Scientist: The target is an Rrf2 family transcriptional regulator from an unclassified Sulfurovum, possibly just one domain of it: MIINKTQIYAIRVLELLAQHKETPISAKTISQTLDIPYKYLTRVMTKLSLCQLIDSYRGKEGGFVIAKSPLEIQLQDIVDIFSNESPHQCICADGSMCGQNGKCILHDRWQNSKESIHQSFLNTTIGELST

The starting antibody Fv, numbered sequentially along each chain, is: VH: DVQLQESGPSLVKPSQTLSLTCSVTGDSRGLRILSWIRKFPGNRLEYMGYVRRSGDTNYNPSLKSRISITRDTSKNQYYLDLNSVTTEDTATYYCANLAYGYWGQGTLVTVSA VL: DIVLTQSPATLSVTPGNSVSLSCRASQSIENDLHWYQQKSHESPRLLIKFATRLASGIPSRFSGSGSGTDFTLSINSVETEDFGMYFCQQFEDDPFTFGGGTKLEIK

In silico complex, binder last:
Amino acid sequence: MIINKTQIYAIRVLELLAQHKETPISAKTISQTLDIPYKYLTRVMTKLSLCQLIDSYRGKEGGFVIAKSPLEIQLQDIVDIFSNESPHQCICADGSMCGQNGKCILHDRWQNSKESIHQSFLNTTIGELST
Amino acid sequence: DVQLQESGPSLVKPSQTLSLTCSVTGDSRGLRILSWIRKFPGNRLEYMGYVRRSGDTNYNPSLKSRISITRDTSKNQYYLDLNSVTTEDTATYYCANLAYGYWGQGTLVTVSA
Amino acid sequence: DIVLTQSPATLSVTPGNSVSLSCRASQSIENDLHWYQQKSHESPRLLIKFATRLASGIPSRFSGSGSGTDFTLSINSVETEDFGMYFCQQFEDDPFTFGGGTKLEIK
Repeated sequence: MIINKTQIYAIRVLELLAQHKETPISAKTISQTLDIPYKYLTRVMTKLSLCQLIDSYRGKEGGFVIAKSPLEIQLQDIVDIFSNESPHQCICADGSMCGQNGKCILHDRWQNSKESIHQSFLNTTIGELST
Repeated sequence: DVQLQESGPSLVKPSQTLSLTCSVTGDSRGLRILSWIRKFPGNRLEYMGYVRRSGDTNYNPSLKSRISITRDTSKNQYYLDLNSVTTEDTATYYCANLAYGYWGQGTLVTVSA
Repeated sequence: DIVLTQSPATLSVTPGNSVSLSCRASQSIENDLHWYQQKSHESPRLLIKFATRLASGIPSRFSGSGSGTDFTLSINSVETEDFGMYFCQQFEDDPFTFGGGTKLEIK
């Protein structure tokens, strides 16, 4: 699957925060609004914060805001943050044809397919989703 | 582009406070987190802590109450204070933005009587 | 603290050959691992983000793989400019920690 559960949660969080612009939203409110388990949400948000996509504010009027222009956050960025898959990973199961001299017979088609998905889908920005 | 540069004394006596400054130049508007890392003799790297643009900090528990990381937004400067130093605090100190991979050139601080 | 164990401590290689460097975490860190290169008298240089993502401006002969506890940095066709220290770093749990490093040297 190209987009996993964690990546979907991260996209939904960023979309929600983009809609609220500079108004902080608490983690409890985000968890309730998006129906994401609170503990799971806080792990996702910690990683987004370390990647500087969101900021946190303390206090009773605190919460989280988007930290980067939503038009500058591509879905590819979120996929990469929460992915185990190498962009150069060989698709052939046996690996015998991978590399410079023994390329997998599917390698070029797979690379072209990945680029096509990027151009048609993964270059979509959070800002485009939030309109 | 963002540039980071450490400055401060190269020699500090035991029991004193080590104070370093990280100066940020270039387009710093996207720099939300500033970290301090040190490299000991023998190439061991230690994460010391960070400060967010909001002023919130995260410190390595091994440095507990000895460490303070602060910022001055008007000067685009970040500060490291490490109290009660010993010779074991001799290291090269770096400021860095780990999310984007920006590092200062590092400054060697020797703690010696 | 999460301990990152890098092996081997030193790896001697003739330029043009390929190598793999290992980083093993004491507990699962998912993909929260970065790889750095540090040459003598230089600052660390970010090579690989999140275990597998090539950092901006890094040559494609570098690649990262693994997740959970076992991670590998691979260098295809080592060049003379690649010699130096390589460190892994985890971001999964506080405090963030670094591996002890692998020295890549000319054979």

Colleague: Every structure and binding effect we discuss is a computational prediction, not a measurement.

Scientist: What happens with heavy-chain R32Q/I33A/R52S plus light-chain D32R?

Colleague: The design ranks far lower, with no reliable pose. In the parent, heavy-chain R32 forms a salt bridge with target D55, I33 packs against target L50 and Q52, and R52 hydrogen-bonds to target S49. Light-chain D32 pairs with target K47, so arginine there plausibly brings repulsion, though no mutation is isolated.

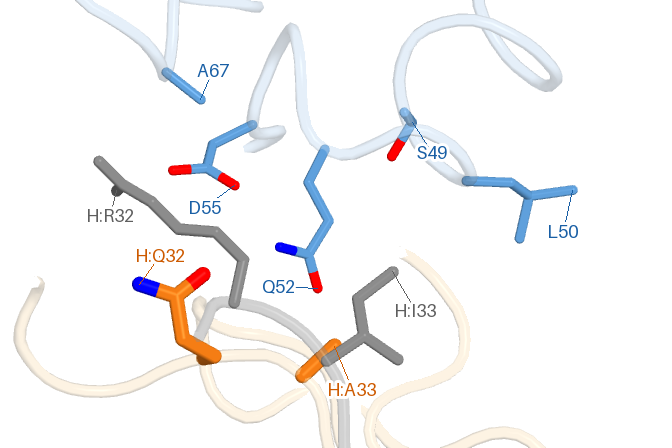
Heavy-chain R32Q/I33A, overlaid on the parent's pose near target L50, Q52 and D55, with old side chains gray, new ones orange and target residues blue. The close-ups each come from a single predicted structure, whose polar contacts are dashed; only those that persist from model to model count as bonds in the text.

Scientist: And heavy-chain D56F/N97R with light-chain E92D?

Colleague: Predicted affinity is much lower, and the pose is uncertain. Phenylalanine cannot keep heavy-chain D56's salt bridge to target R58. Arginine may be too bulky where heavy-chain N97 hydrogen-bonds to target Q52, and aspartate shortens light-chain E92's reach toward target R43.

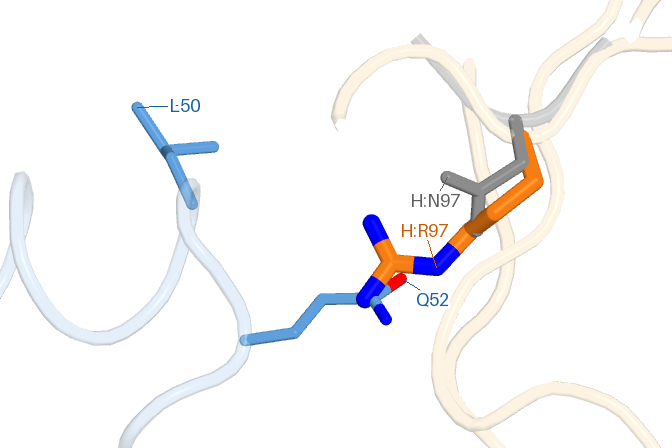
Heavy-chain N97R, overlaid on the parent's pose beside target L50 and Q52.

Scientist: How about heavy-chain R32Q with light-chain L54S/F96Y?

Colleague: It underperforms badly in silico, again without a trustworthy pose. Heavy-chain 32 gives up its charge beside target D55, and light-chain F96, which rests on target L50, gains a hydroxyl that may suit that nonpolar spot poorly. Light-chain L54 has no stable target contact to lose.

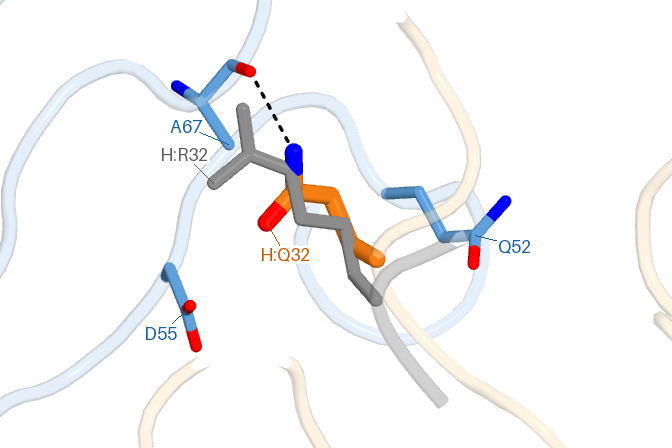
Heavy-chain R32Q near target Q52, D55 and A67.

Scientist: What about heavy-chain R32P/L34W with light-chain A55V/P95R?

Colleague: The modelled interface improves, and this becomes the parent. In CDR-H1, proline gives up arginine's hydrogen bonds and salt bridge but packs against target Q52, D55 and A67. Heavy-chain R52 takes over the bridge to D55, and light-chain F91 meets target L50, while heavy-chain G30 loses its bond to Q52. Proline may stiffen the loop usefully, but the other mutations, which make no steady target contact, could also contribute.

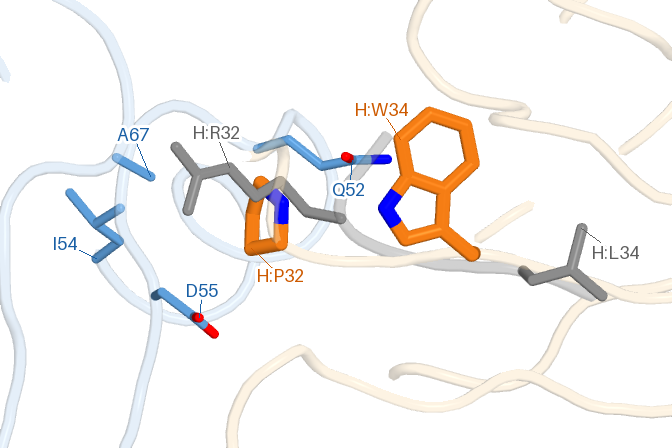
Heavy-chain R32P/L34W with target Q52, I54, D55 and A67.

Scientist: From there, what does heavy-chain I33V/R52H do?

Colleague: It is inferior by the score. Valine keeps isoleucine's packing and backbone bond with target Q52. Histidine, in CDR-H2, makes only a hydrogen bond to target D55, where arginine both formed a salt bridge and reached target S49. That seems the likelier cost, and new bonds elsewhere do not make up for it.

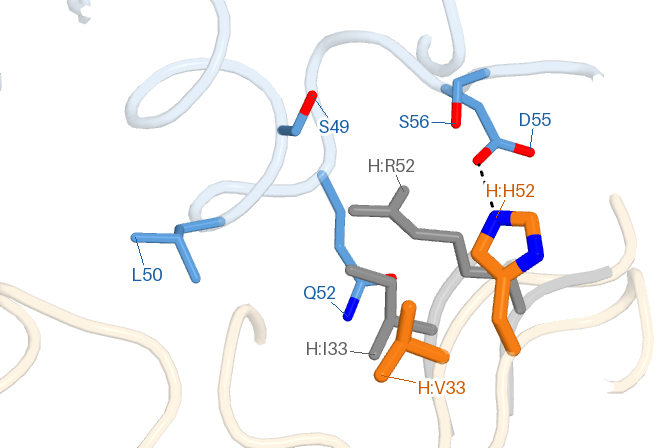
Heavy-chain I33V/R52H near target S49, Q52 and D55.

Scientist: And heavy-chain R29S/P32Q/S54D with light-chain F96Y?

Colleague: This ranks far lower, and no convincing pose emerges. Heavy-chain R29 only grazes the target, but the design also replaces heavy-chain P32, puts a charge where heavy-chain S54 lies against target Y57, and adds the hydroxyl near target L50. Heavy-chain Q32 and light-chain Y96 recur together here, so their effects remain tangled.

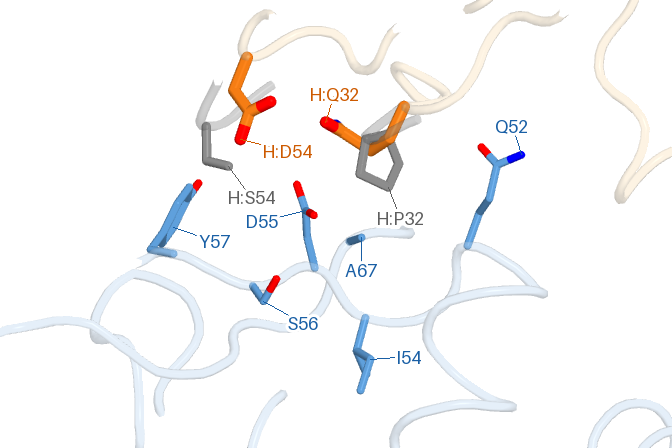
Heavy-chain P32Q/S54D near target Q52, D55, Y57 and A67.

Scientist: What comes of heavy-chain P32L with light-chain R53Q?

Colleague: Predicted affinity is lower. Leucine covers the same target residues as proline and adds a backbone bond to Q52. In CDR-L2, glutamine still touches target D80 but loses arginine's salt bridge to it, along with bonds to target S83 and E85. I suspect the missing charge, although heavy-chain packing on target Y57 and C51 also disappears.

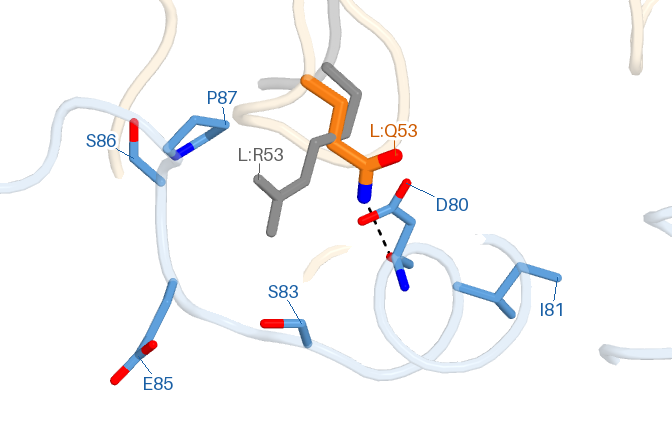
Light-chain R53Q near target D80, S83, E85 and P87.

Scientist: How do heavy-chain R29A/R52Y and light-chain T52G/D94E fare?

Colleague: The modelled interface deteriorates. Heavy-chain Y52 merely brushes target S49 and D55, which arginine engaged directly, and A29 has no steady contact. Light-chain G52 trades packing on target S86 for a backbone bond to target H88, while E94 keeps target L50 and adds T46. Losing the bridge to D55 is again a plausible cause.

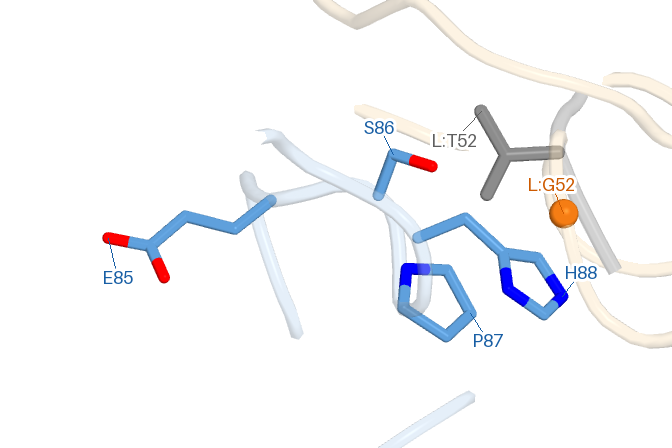
Light-chain T52G beside target E85, S86, P87 and H88.

Scientist: What about heavy-chain R29K with light-chain D94E?

Colleague: It outperforms the parent in silico and replaces it. Heavy-chain K29 forms a salt bridge with target E72, which arginine hardly reached, and light-chain E94 packs on target L50 as aspartate did. Light-chain E30 loses its bridge to target R43, and light-chain F91 slips from L50. The new ion pair may help, but neither mutation is tested alone.

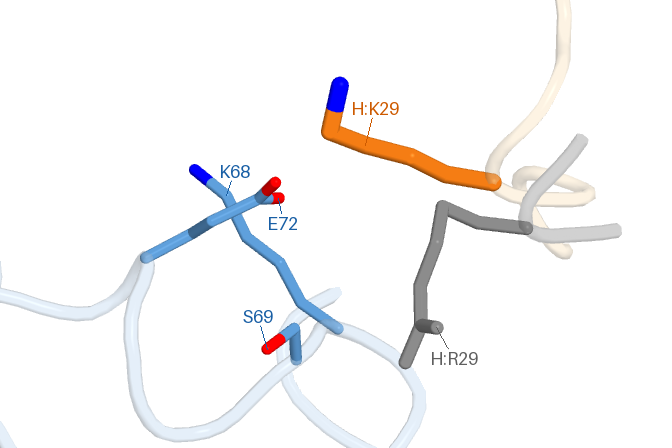
Heavy-chain R29K near target K68, S69 and E72.

Scientist: And heavy-chain I33L/D56I/A99P with light-chain F50M?

Colleague: It ranks far lower, with no dependable pose. In the parent, heavy-chain I33 and A99 pack against target Q52, and heavy-chain D56 pairs with target R58. Light-chain F50 covers target C51, D80 and I81. Losing that acid or that flat ring could hurt, as could proline constraining CDR-H3.

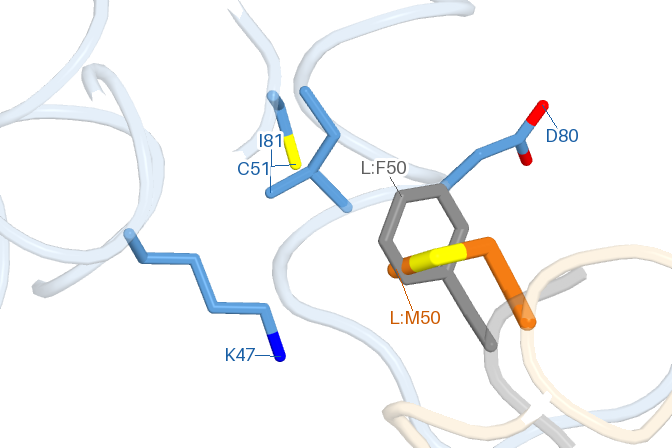
Light-chain F50M near target K47, C51, D80 and I81.

Scientist: What do heavy-chain L31N/Y100R and light-chain R53Q give?

Colleague: Much lower predicted affinity. Heavy-chain Y100 packs on target Q52, whereas arginine bonds to the backbone of target C51 and sits near target K68, a like charge. Light-chain Q53 again lacks the bridge to target D80. Both changes look unfavorable, while heavy-chain 31 only grazes Q52 either way.

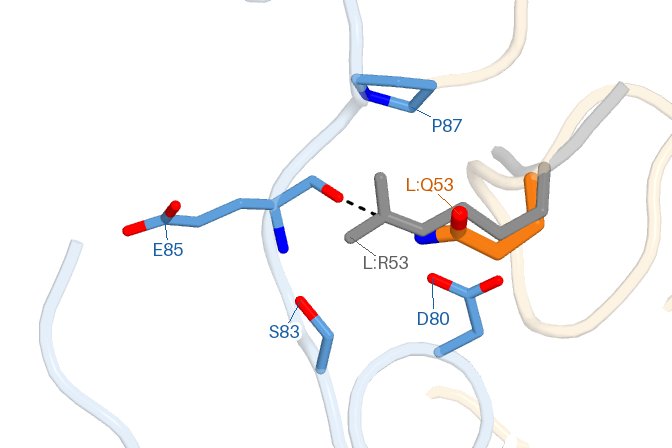
Light-chain R53Q with target D80, S83, E85 and P87.

Scientist: How about heavy-chain K29Y/Y100N?

Colleague: The modelled interface deteriorates sharply. Heavy-chain Y29 swaps the bridge to target E72 for packing on target K21, A67, K68 and S69, plus a bond to K68's backbone. Heavy-chain N100 scarcely reaches target Q52. Despite the added contacts at 29, losing the ring at 100 may be costly.

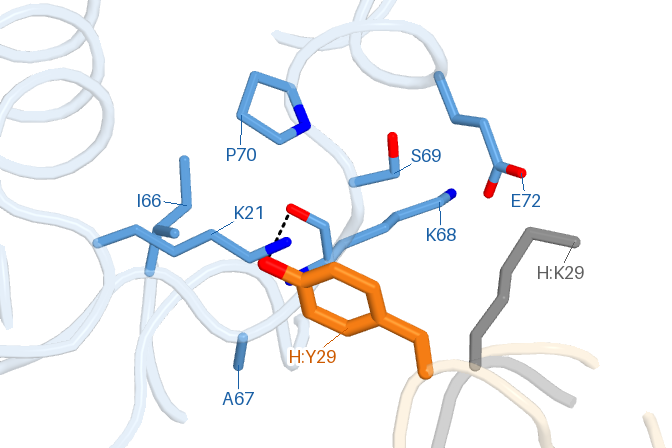
Heavy-chain K29Y near target K21, A67, K68, S69 and E72.

Scientist: And heavy-chain R52K/Y100H with light-chain F91P?

Colleague: It is far inferior by the score, and its pose is unresolved. Lysine keeps heavy-chain 52 positive but lacks the guanidinium group that spans target S49 and D55. Histidine offers target Q52 a smaller ring. Light-chain F91 makes little contact, though proline could distort CDR-L3. Any of these might contribute.

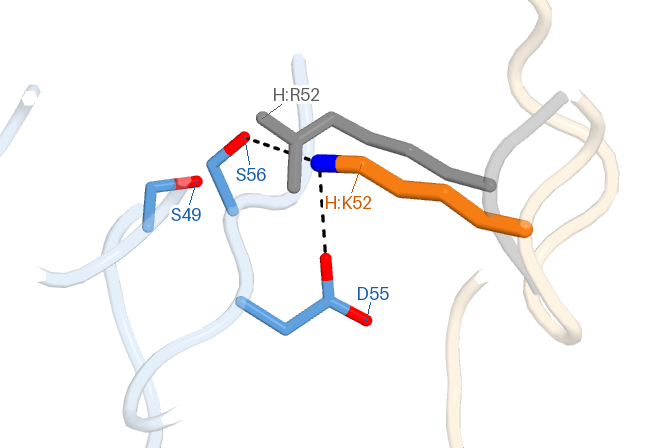
Heavy-chain R52K near target S49, D55 and S56.

Scientist: What happens with heavy-chain K29S and light-chain R53K/E92H?

Colleague: This ranks higher and becomes the parent. Light-chain K53 keeps the bridge to target D80 but drops the bond to target S83. Heavy-chain S29 gives up the bridge to target E72, so that pair appears dispensable. Light-chain H92 just brushes target L50, where glutamate had no steady contact, and light-chain E94 loses its packing on L50. These contacts do not explain the gain.

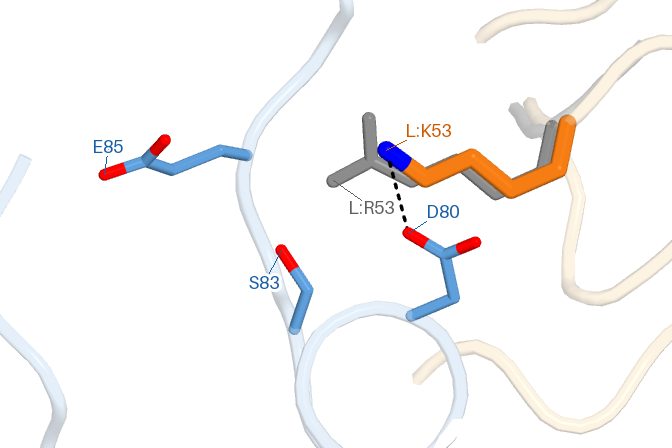
Light-chain R53K near target D80, S83 and E85.

Scientist: Which design is best overall?

Colleague: That last one, which ranks far above the start, with a moderately confident predicted interface. It carries heavy-chain R29S/R32P/L34W and light-chain R53K/A55V/E92H/D94E/P95R: VH: DVQLQESGPSLVKPSQTLSLTCSVTGDSSGLPIWSWIRKFPGNRLEYMGYVRRSGDTNYNPSLKSRISITRDTSKNQYYLDLNSVTTEDTATYYCANLAYGYWGQGTLVTVSA VL: DIVLTQSPATLSVTPGNSVSLSCRASQSIENDLHWYQQKSHESPRLLIKFATKLVSGIPSRFSGSGSGTDFTLSINSVETEDFGMYFCQQFHDERFTFGGGTKLEIK

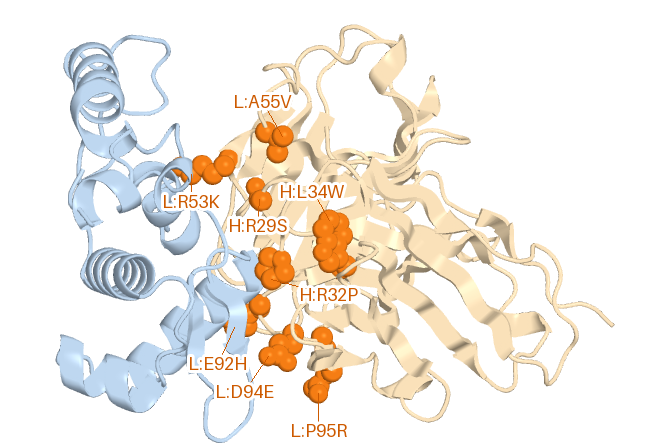
The final complex, with the target pale blue, the binder pale orange and side chains that differ from the start as orange spheres.

Scientist: So what does this target want from a binder?

Colleague: The predictions favor close packing around the target's Q52 loop, from heavy-chain P32, I33, A99 and aromatic Y100, with N97 supplying a hydrogen bond. They favor light-chain phenylalanines at 50 and 96 over the nonpolar patch of target L50, C51 and I81.

Around that core, they favor complementary charges: heavy-chain R52 for target D55, heavy-chain D56 for target R58, light-chain E30 and D32 for target R43 and K47, and lysine or arginine at light-chain 53 for target D80. Light-chain N31 adds hydrogen bonds nearby, while heavy-chain 29 needs no charge.

They disfavor replacing heavy-chain R52, D56 or Y100, glutamine at heavy-chain 32 or light-chain 53, tyrosine at light-chain 96, and positive charges facing target K47 or K68. Since every design combines mutations, each of these preferences is an inference.